# Mutational analysis of a minibinder against a TfoX N-terminal domain-containing protein

Target, a TfoX N-terminal domain-containing protein from Pseudomonadota: MPRRNEFLALVLDLMAALGVISSRAMFGGHGLYCNGLFIAIVTGDKLYFKADAQSQPRFESAGLQRFQYTARGKPVQLMYYAAPAEVYESPQAMAEWGQLALAAAVRARRPARKKLN

Starting minibinder, 65 residues: QPLYSQKDLDKVLERLKGMKQFFFSPSQMLRIAKRLLQDPEFQKKKDSLSPSEFGDYVMDFYFLE

The two are predicted to dock like this:
Amino acid sequence: MPRRNEFLALVLDLMAALGVISSRAMFGGHGLYCNGLFIAIVTGDKLYFKADAQSQPRFESAGLQRFQYTARGKPVQLMYYAAPAEVYESPQAMAEWGQLALAAAVRARRPARKKLN
Amino acid sequence: QPLYSQKDLDKVLERLKGMKQFFFSPSQMLRIAKRLLQDPEFQKKKDSLSPSEFGDYVMDFYFLE
């Protein structure tokens, strides 16, 4: 059997210092969670971190690409950014950049979000 | 009293079908659409959301498990 997701295994190993990490297979790749919060996408041997208006300038000033997909022939961008290459070289770098994604996920939580039955 | 109409549900489902790269199953699409339509903030904005804003809502609500 050919090995799959060696990249995913590397990312999960490097992210361990950030928190409790889990993954779910999804839509042509994987979604990554830290402490139960969705923080990143892995697709095509690329890692994209969740971002928001507060963290976006840090990703932009590093020249990192926004995640983009095509809908009805047009590009659509999401607030997720490619990880810089340094995250793959040390768990410390992975945790530092991953903290930006985790903070964005925490800020996105809604305190009044109650389920309707 | 229902929180949303069938017309609202159909509109959201059509937008989700346009996100083909995500390969949502029919049951996933229905679950996402129902979660979105139960959110008051989404309800206020749904007719004015750009494709990017809609996509970010989908990401936020799909993965709340």

The site spans strands and loops of the target. Binder Met19, Gln21, Phe22 and Phe23, at the end of helix 1 and just beyond it, meet an aromatic patch of target Phe27, Phe67 and Tyr69. Binder helix 4 covers a largely hydrophobic surface including target Met26, Tyr33, Phe38 and Leu78, while binder Asp39 and Asp60 form salt bridges with target Arg110 and Lys50, respectively. All structures and binding effects described here are computed, not measured.

Each mutant is compared with the best design so far, called the parent sequence. All mutations are in the binder.

(1) E14Y/D56Y/Y57F replaces Asp56, which lies against target Leu78 and Met79 and hydrogen-bonds to the Met79 backbone, along with Glu14 and Tyr57, which graze target Arg72 and Arg110, respectively. The mutant is of interest because it is predicted to impair binding. No reliable pose emerges, but a bulky ring at position 56 may disrupt the backbone bond.

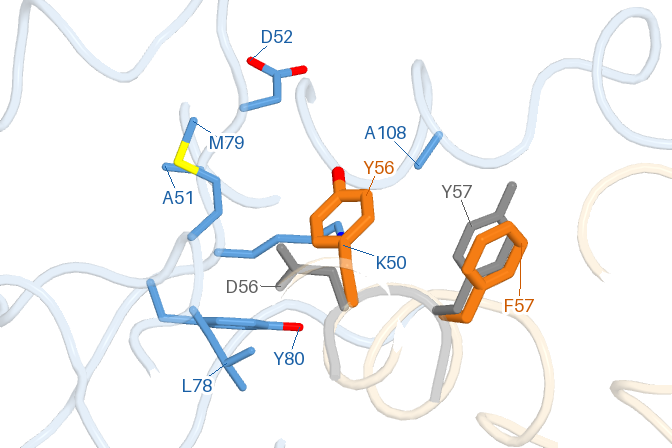
D56Y and Y57F with target Lys50, Leu78, Met79 and Tyr80; old side chains are gray, new ones orange and target residues blue. Only one of the repeated predictions is pictured each time, with dashes for its possible hydrogen bonds; the text follows the consensus of the predictions, so the two can differ.

(2) E14K/M19Q/Y62L alters Met19, which rests on target Tyr69, and Glu14 and Tyr62, which lightly touch target Arg72 and Met26, respectively. In terms of predicted binding, it is a step backward from the parent sequence. The binder cannot be placed with confidence; charge repulsion near Arg72 or lost hydrophobic contact could contribute.

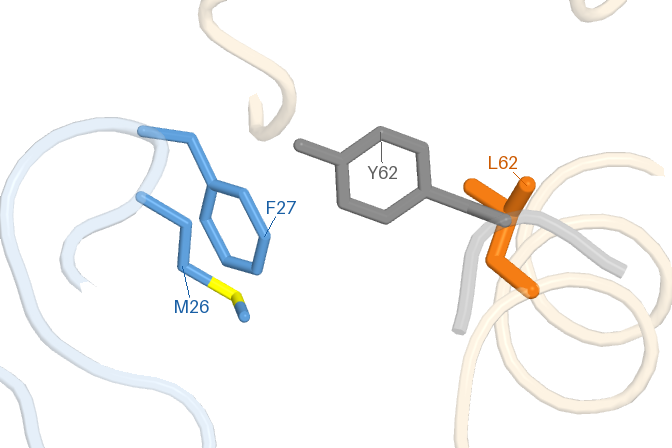
Y62L, laid onto the parent pose, with target Met26 and Phe27.

(3) F24Y/F63K changes loop residue Phe24, which has no stable contact, and Phe63 of helix 4, which sits among target Met26, Phe27, Tyr33 and Phe38. In this mutant, predicted recognition of the target is far better, and it becomes the parent sequence. Tyr24 meets target Arg24, whereas Lys63 only skims Gly36 and Pro111. The binder shifts, bringing its Lys20 onto target Phe27 and its Gln21 into a backbone bond with target Gly28. The gain may come from Tyr24 or the new pose, but neither mutation is isolated.

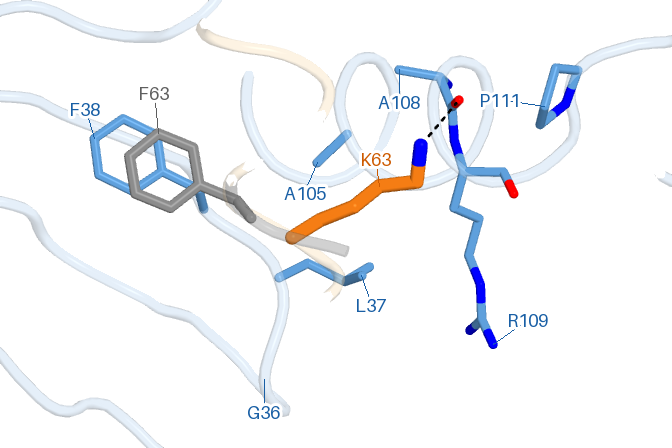
F63K with target Gly36, Phe38 and Pro111, the old binder laid onto the new pose.

(4) R35K/K63F alters Arg35 of helix 2, which has no steady partner, and Lys63, marginal against target Gly36 and Pro111. In silico, affinity declines sharply relative to the parent sequence. Phe63 regains target Met26 and Phe38, but the pose moves and the new contacts of binder Lys20 and Gln21 disappear. Restoring the ring apparently does not guarantee a better interface.

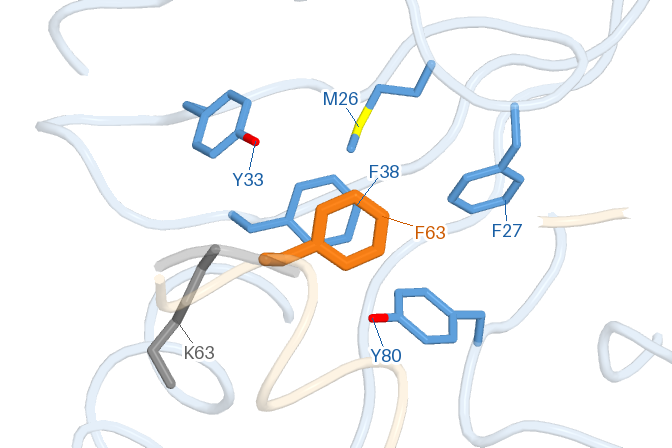
K63F with target Met26, Tyr33 and Phe38, the old binder laid onto the new pose.

(5) K20L/S52H replaces Lys20, which leans on target Phe27, and Ser52, which hydrogen-bonds to the backbone of target Gln77. With these mutations, predicted binding suffers greatly. In a shifted pose, Leu20 has no lasting contact and His52 lies on target Met79. Histidine may be too large to reproduce the serine's close backbone bond.

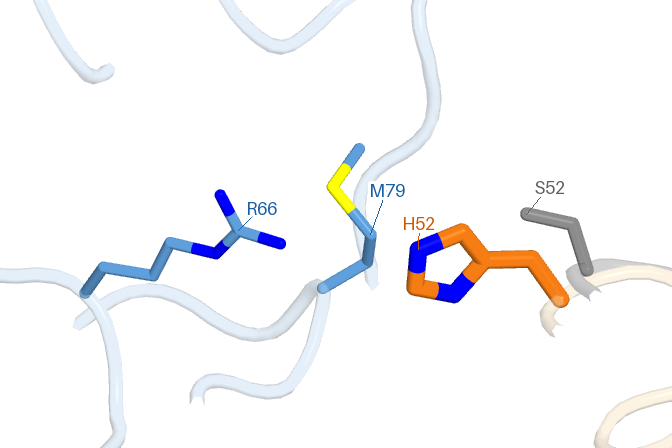
S52H with target Arg66 and Met79, the old binder laid onto the new pose.

(6) R15L/F23E/Y24W changes Arg15, which brushes target Arg72; Phe23, which contacts target Phe27 and pairs with its backbone; and Tyr24, which rests on target Arg24. The mutant merits attention because it is predicted to impair binding severely. No dependable pose is found, although glutamate is plausibly a poor partner for the Phe27 ring.

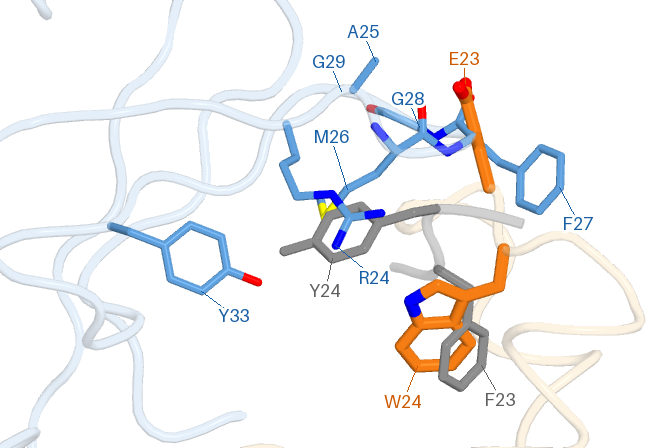
Y24W and F23E, laid onto the parent pose, with target Arg24, Met26 and Phe27.

(7) E14G/Y24L/D56N replaces Glu14, now salt-bridged and hydrogen-bonded to target Arg72, Tyr24 on target Arg24, and Asp56 on target Leu78 and Met79. For predicted binding, this is a long step backward from the parent sequence. The pose is uncertain. Loss of the acidic groups, loss of the ring, or a helix loosened by glycine could each be responsible.

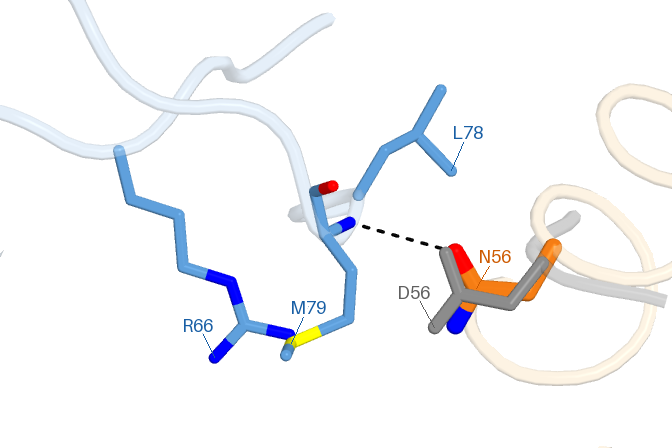
D56N with target Arg66, Leu78 and Met79.

(8) K63F/L64N/E65Q alters the binder's C-terminus, where Lys63 skims target Gly36 and Pro111, Leu64 has no stable contact, and Glu65 grazes target Arg24. In silico, affinity improves over the parent sequence, and all three mutations are carried forward. The pose shifts, and Phe63 settles among target Arg24, Met26, Gly31, Tyr33 and Phe38, its backbone bonding to Tyr33. Asn64 brushes target Phe38, and Gln65 has no steady partner. Since mutant 4 also contains K63F, the ring's value seems to depend on the accompanying mutations.

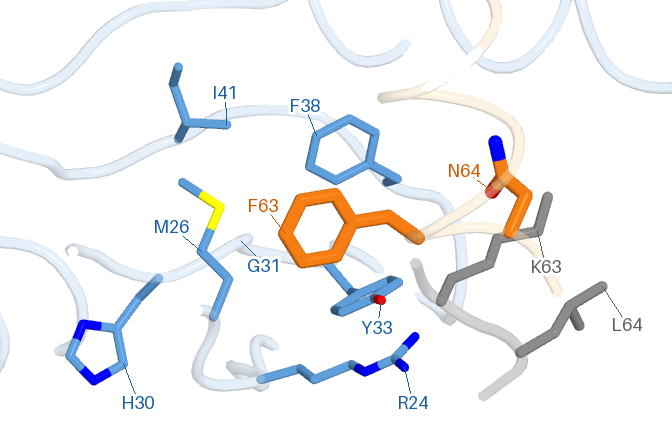
K63F and L64N with target Arg24, Met26, Tyr33 and Phe38, the old binder laid onto the new pose.

(9) Y24K/Y62L replaces Tyr24, now against target Met26 and Phe27, and Tyr62, which lies along target Arg24 and bonds to it through its own backbone. In this mutant, predicted recognition is poorer. Lys24 and Leu62 make only glancing contact with target Phe27 and Met26, respectively, suggesting that broad rings cover this surface better.

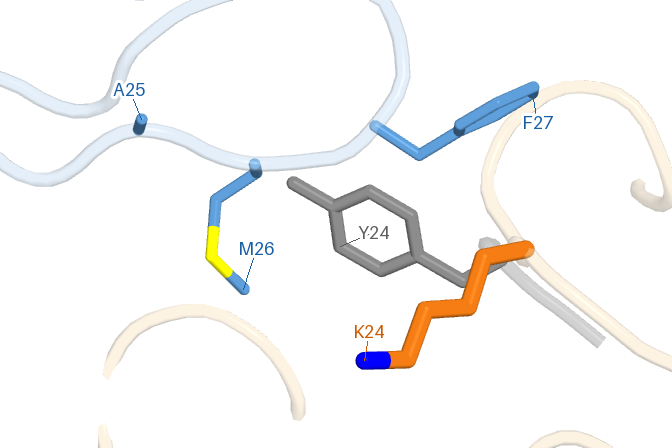
Y24K with target Ala25, Met26 and Phe27.

(10) F22Y/P51Q changes Phe22, set against target Met26, Phe67 and Tyr69, and Pro51, which touches target Val76. With this pair, modelled binding suffers badly. Tyr22 keeps Phe67 and Tyr69 but loses Met26, Gln51 still reaches Val76, and binder Glu14 loses its backbone bond to target Arg72. The added hydroxyl may fit the hydrophobic patch poorly, though removing the proline could also matter.

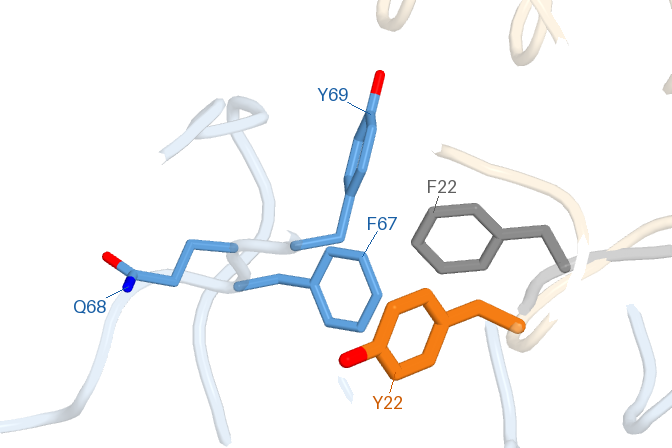
F22Y with target Phe67, Gln68 and Tyr69, the old binder laid onto the new pose.

(11) M19F/F23T/D60A alters Met19 on target Tyr69, Phe23 at the edge of target Phe27, and Asp60, which pairs with target Lys50 and hydrogen-bonds to Tyr80. The mutant is notable because it is predicted to weaken binding greatly. The binder moves, with Phe19 against target Phe67, Tyr69 and Leu78, Thr23 skimming Phe27 and Gly28, and Ala60 disengaged. The added aromatic packing probably cannot offset the lost polar bonds.

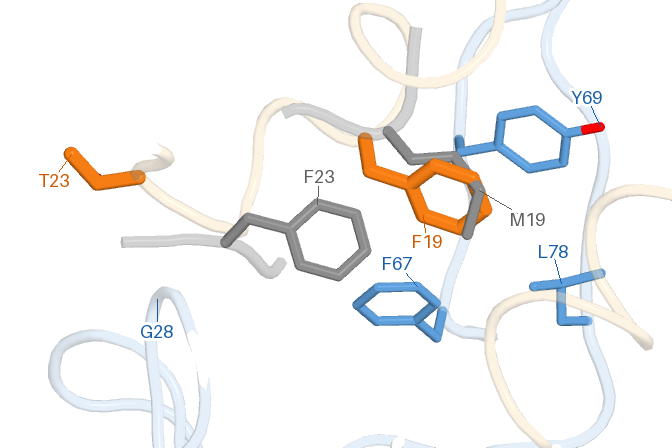
M19F and F23T with target Gly28, Phe67, Tyr69 and Leu78, the old binder laid onto the new pose.

(12) Y24F/F61Y removes a hydroxyl from Tyr24, which covers target Met26 and Phe27, and adds one to Phe61, which has no stable contact. In terms of predicted binding, it falls far behind the parent sequence. Phe24 loses steady contact, and Tyr61 just reaches target Arg113. Together with mutant 3, this suggests that the hydroxyl helps seat residue 24, although neither mutant tests it alone.

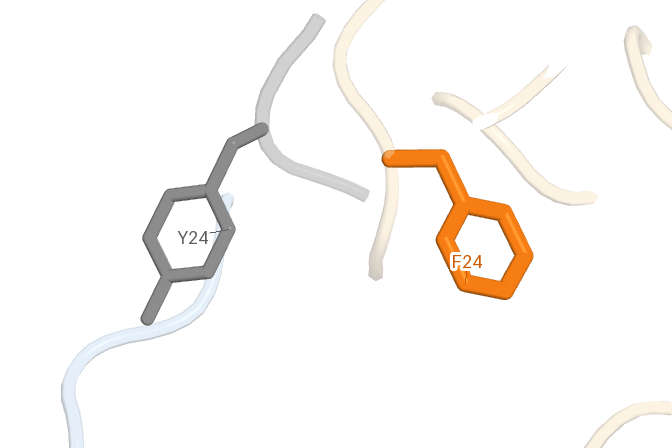
Y24F, the old binder laid onto the new pose, with no target residue near enough to draw.

(13) L3P/Y57F changes Leu3 in the N-terminal loop and Tyr57 in helix 4, neither in steady contact with the target. In silico, affinity improves over the parent sequence, and both mutations are kept. The new residues also stay off the target, but binder Glu41 now packs against target Arg110 and binder Phe63 reaches target His30. The effect is presumably indirect, as local contacts do not explain it.

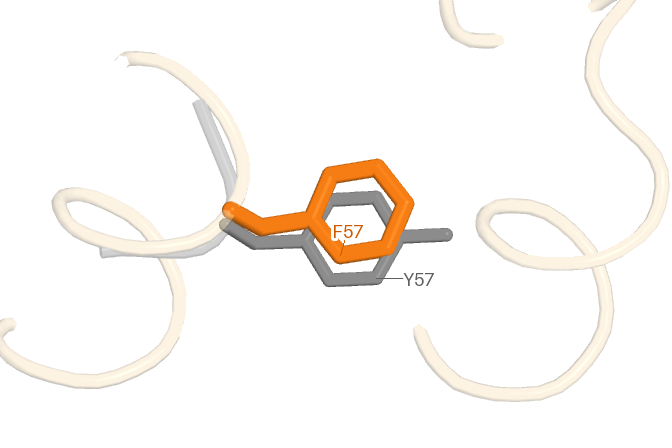
Y57F, with no target residue near enough to draw.

(14) E41W/S52H/D60W replaces Glu41 of helix 3, salt-bridged to target Arg110; Ser52, bonded to the target Gln77 backbone; and Asp60, bonded to target Lys50 and Tyr80. With these mutations, predicted binding suffers heavily. No trustworthy pose results. Bulky rings probably cannot stand in for these smaller polar groups, consistent with mutants 5 and 11.

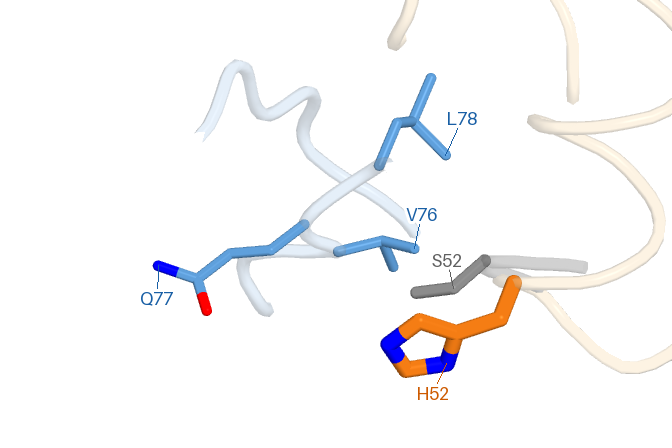
S52H with target Val76, Gln77 and Leu78.

(15) E14V/D60P/F63Y alters Glu14 and Asp60, the partners of target Arg72 and Lys50, and Phe63, seated among target Met26, Tyr33, Phe38 and their neighbors. In this mutant, predicted recognition is much poorer. Val14 only grazes Arg72, and Pro60 lies on Phe38. Tyr63 bonds through its backbone to target Arg24 and Tyr33 but packs only against Met26. Lost salt bridges, proline within a helix and a poorly accommodated hydroxyl are all plausible causes.

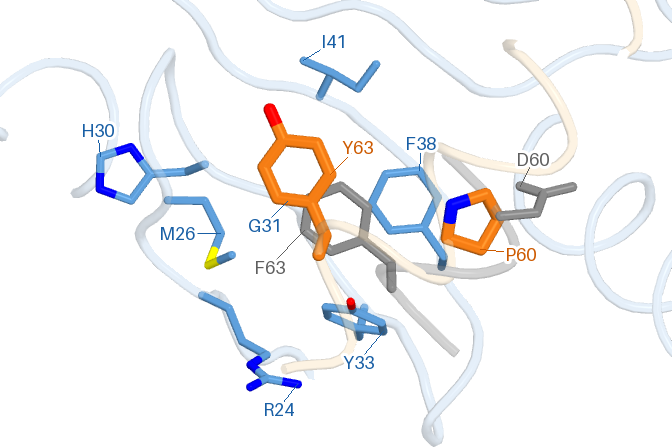
F63Y and D60P with target Arg24, Met26, Tyr33 and Phe38.

(16) E41D/Y62I shortens Glu41, paired with target Arg110, and replaces Tyr62, which covers target Arg24 and Met26. The mutant deserves a look because it is predicted to impair binding strongly. Asp41 scarcely reaches Arg110, and Ile62 keeps the backbone bond to Arg24 but loses the packing. Side-chain reach and ring surface may therefore matter beyond charge or hydrophobicity.

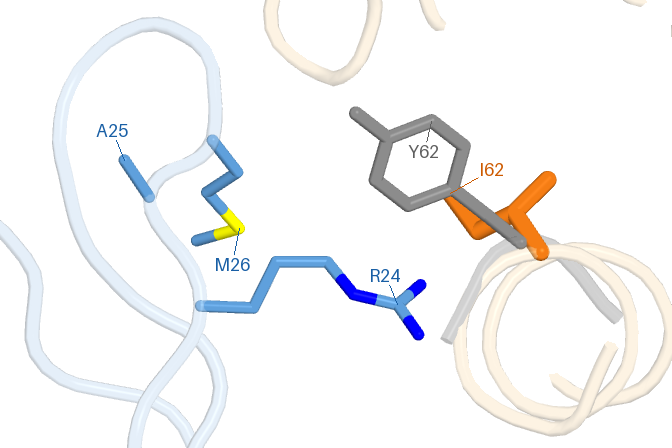
Y62I with target Arg24, Ala25 and Met26.

The best design is mutant 13, which carries L3P/F24Y/Y57F/L64N/E65Q relative to the start. Its interface is modelled with confidence, and it is predicted to bind far better than the starting design.

Final sequence: QPPYSQKDLDKVLERLKGMKQFFYSPSQMLRIAKRLLQDPEFQKKKDSLSPSEFGDFVMDFYFNQ

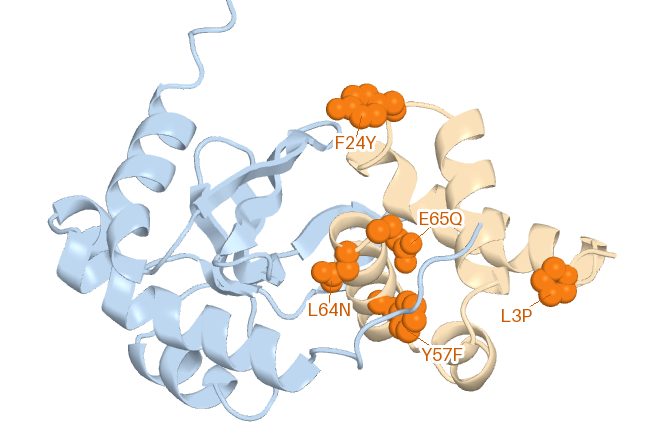
The final complex, with the target pale blue, the binder pale orange and side chains that differ from the start as orange spheres.

The predictions favor a hydrophobic, largely aromatic center. Binder Phe63 fills the surface around target Met26, Tyr33 and Phe38, and fares best alongside Asn64 and Gln65. Binder Tyr24 and Tyr62 cover target Met26, Phe27 and Arg24, with binder Met59 also on Met26, while binder Met19, Gln21 and Phe22 gather around target Tyr69.

Around this center, they favor acidic binder residues facing basic target residues: Glu14 with Arg72, Asp60 with Lys50, and Asp39 and Glu41 with Arg110. Small polar side chains, binder Ser52 and Asp56, suit the target backbone at Gln77 and Met79. They disfavor mutants that remove or shorten the acids, put rings at positions 52, 56 or 60, replace Tyr24 or Tyr62, or add a hydroxyl to Phe22 or Phe63. Because every mutant combines mutations, these preferences for individual positions remain inferences.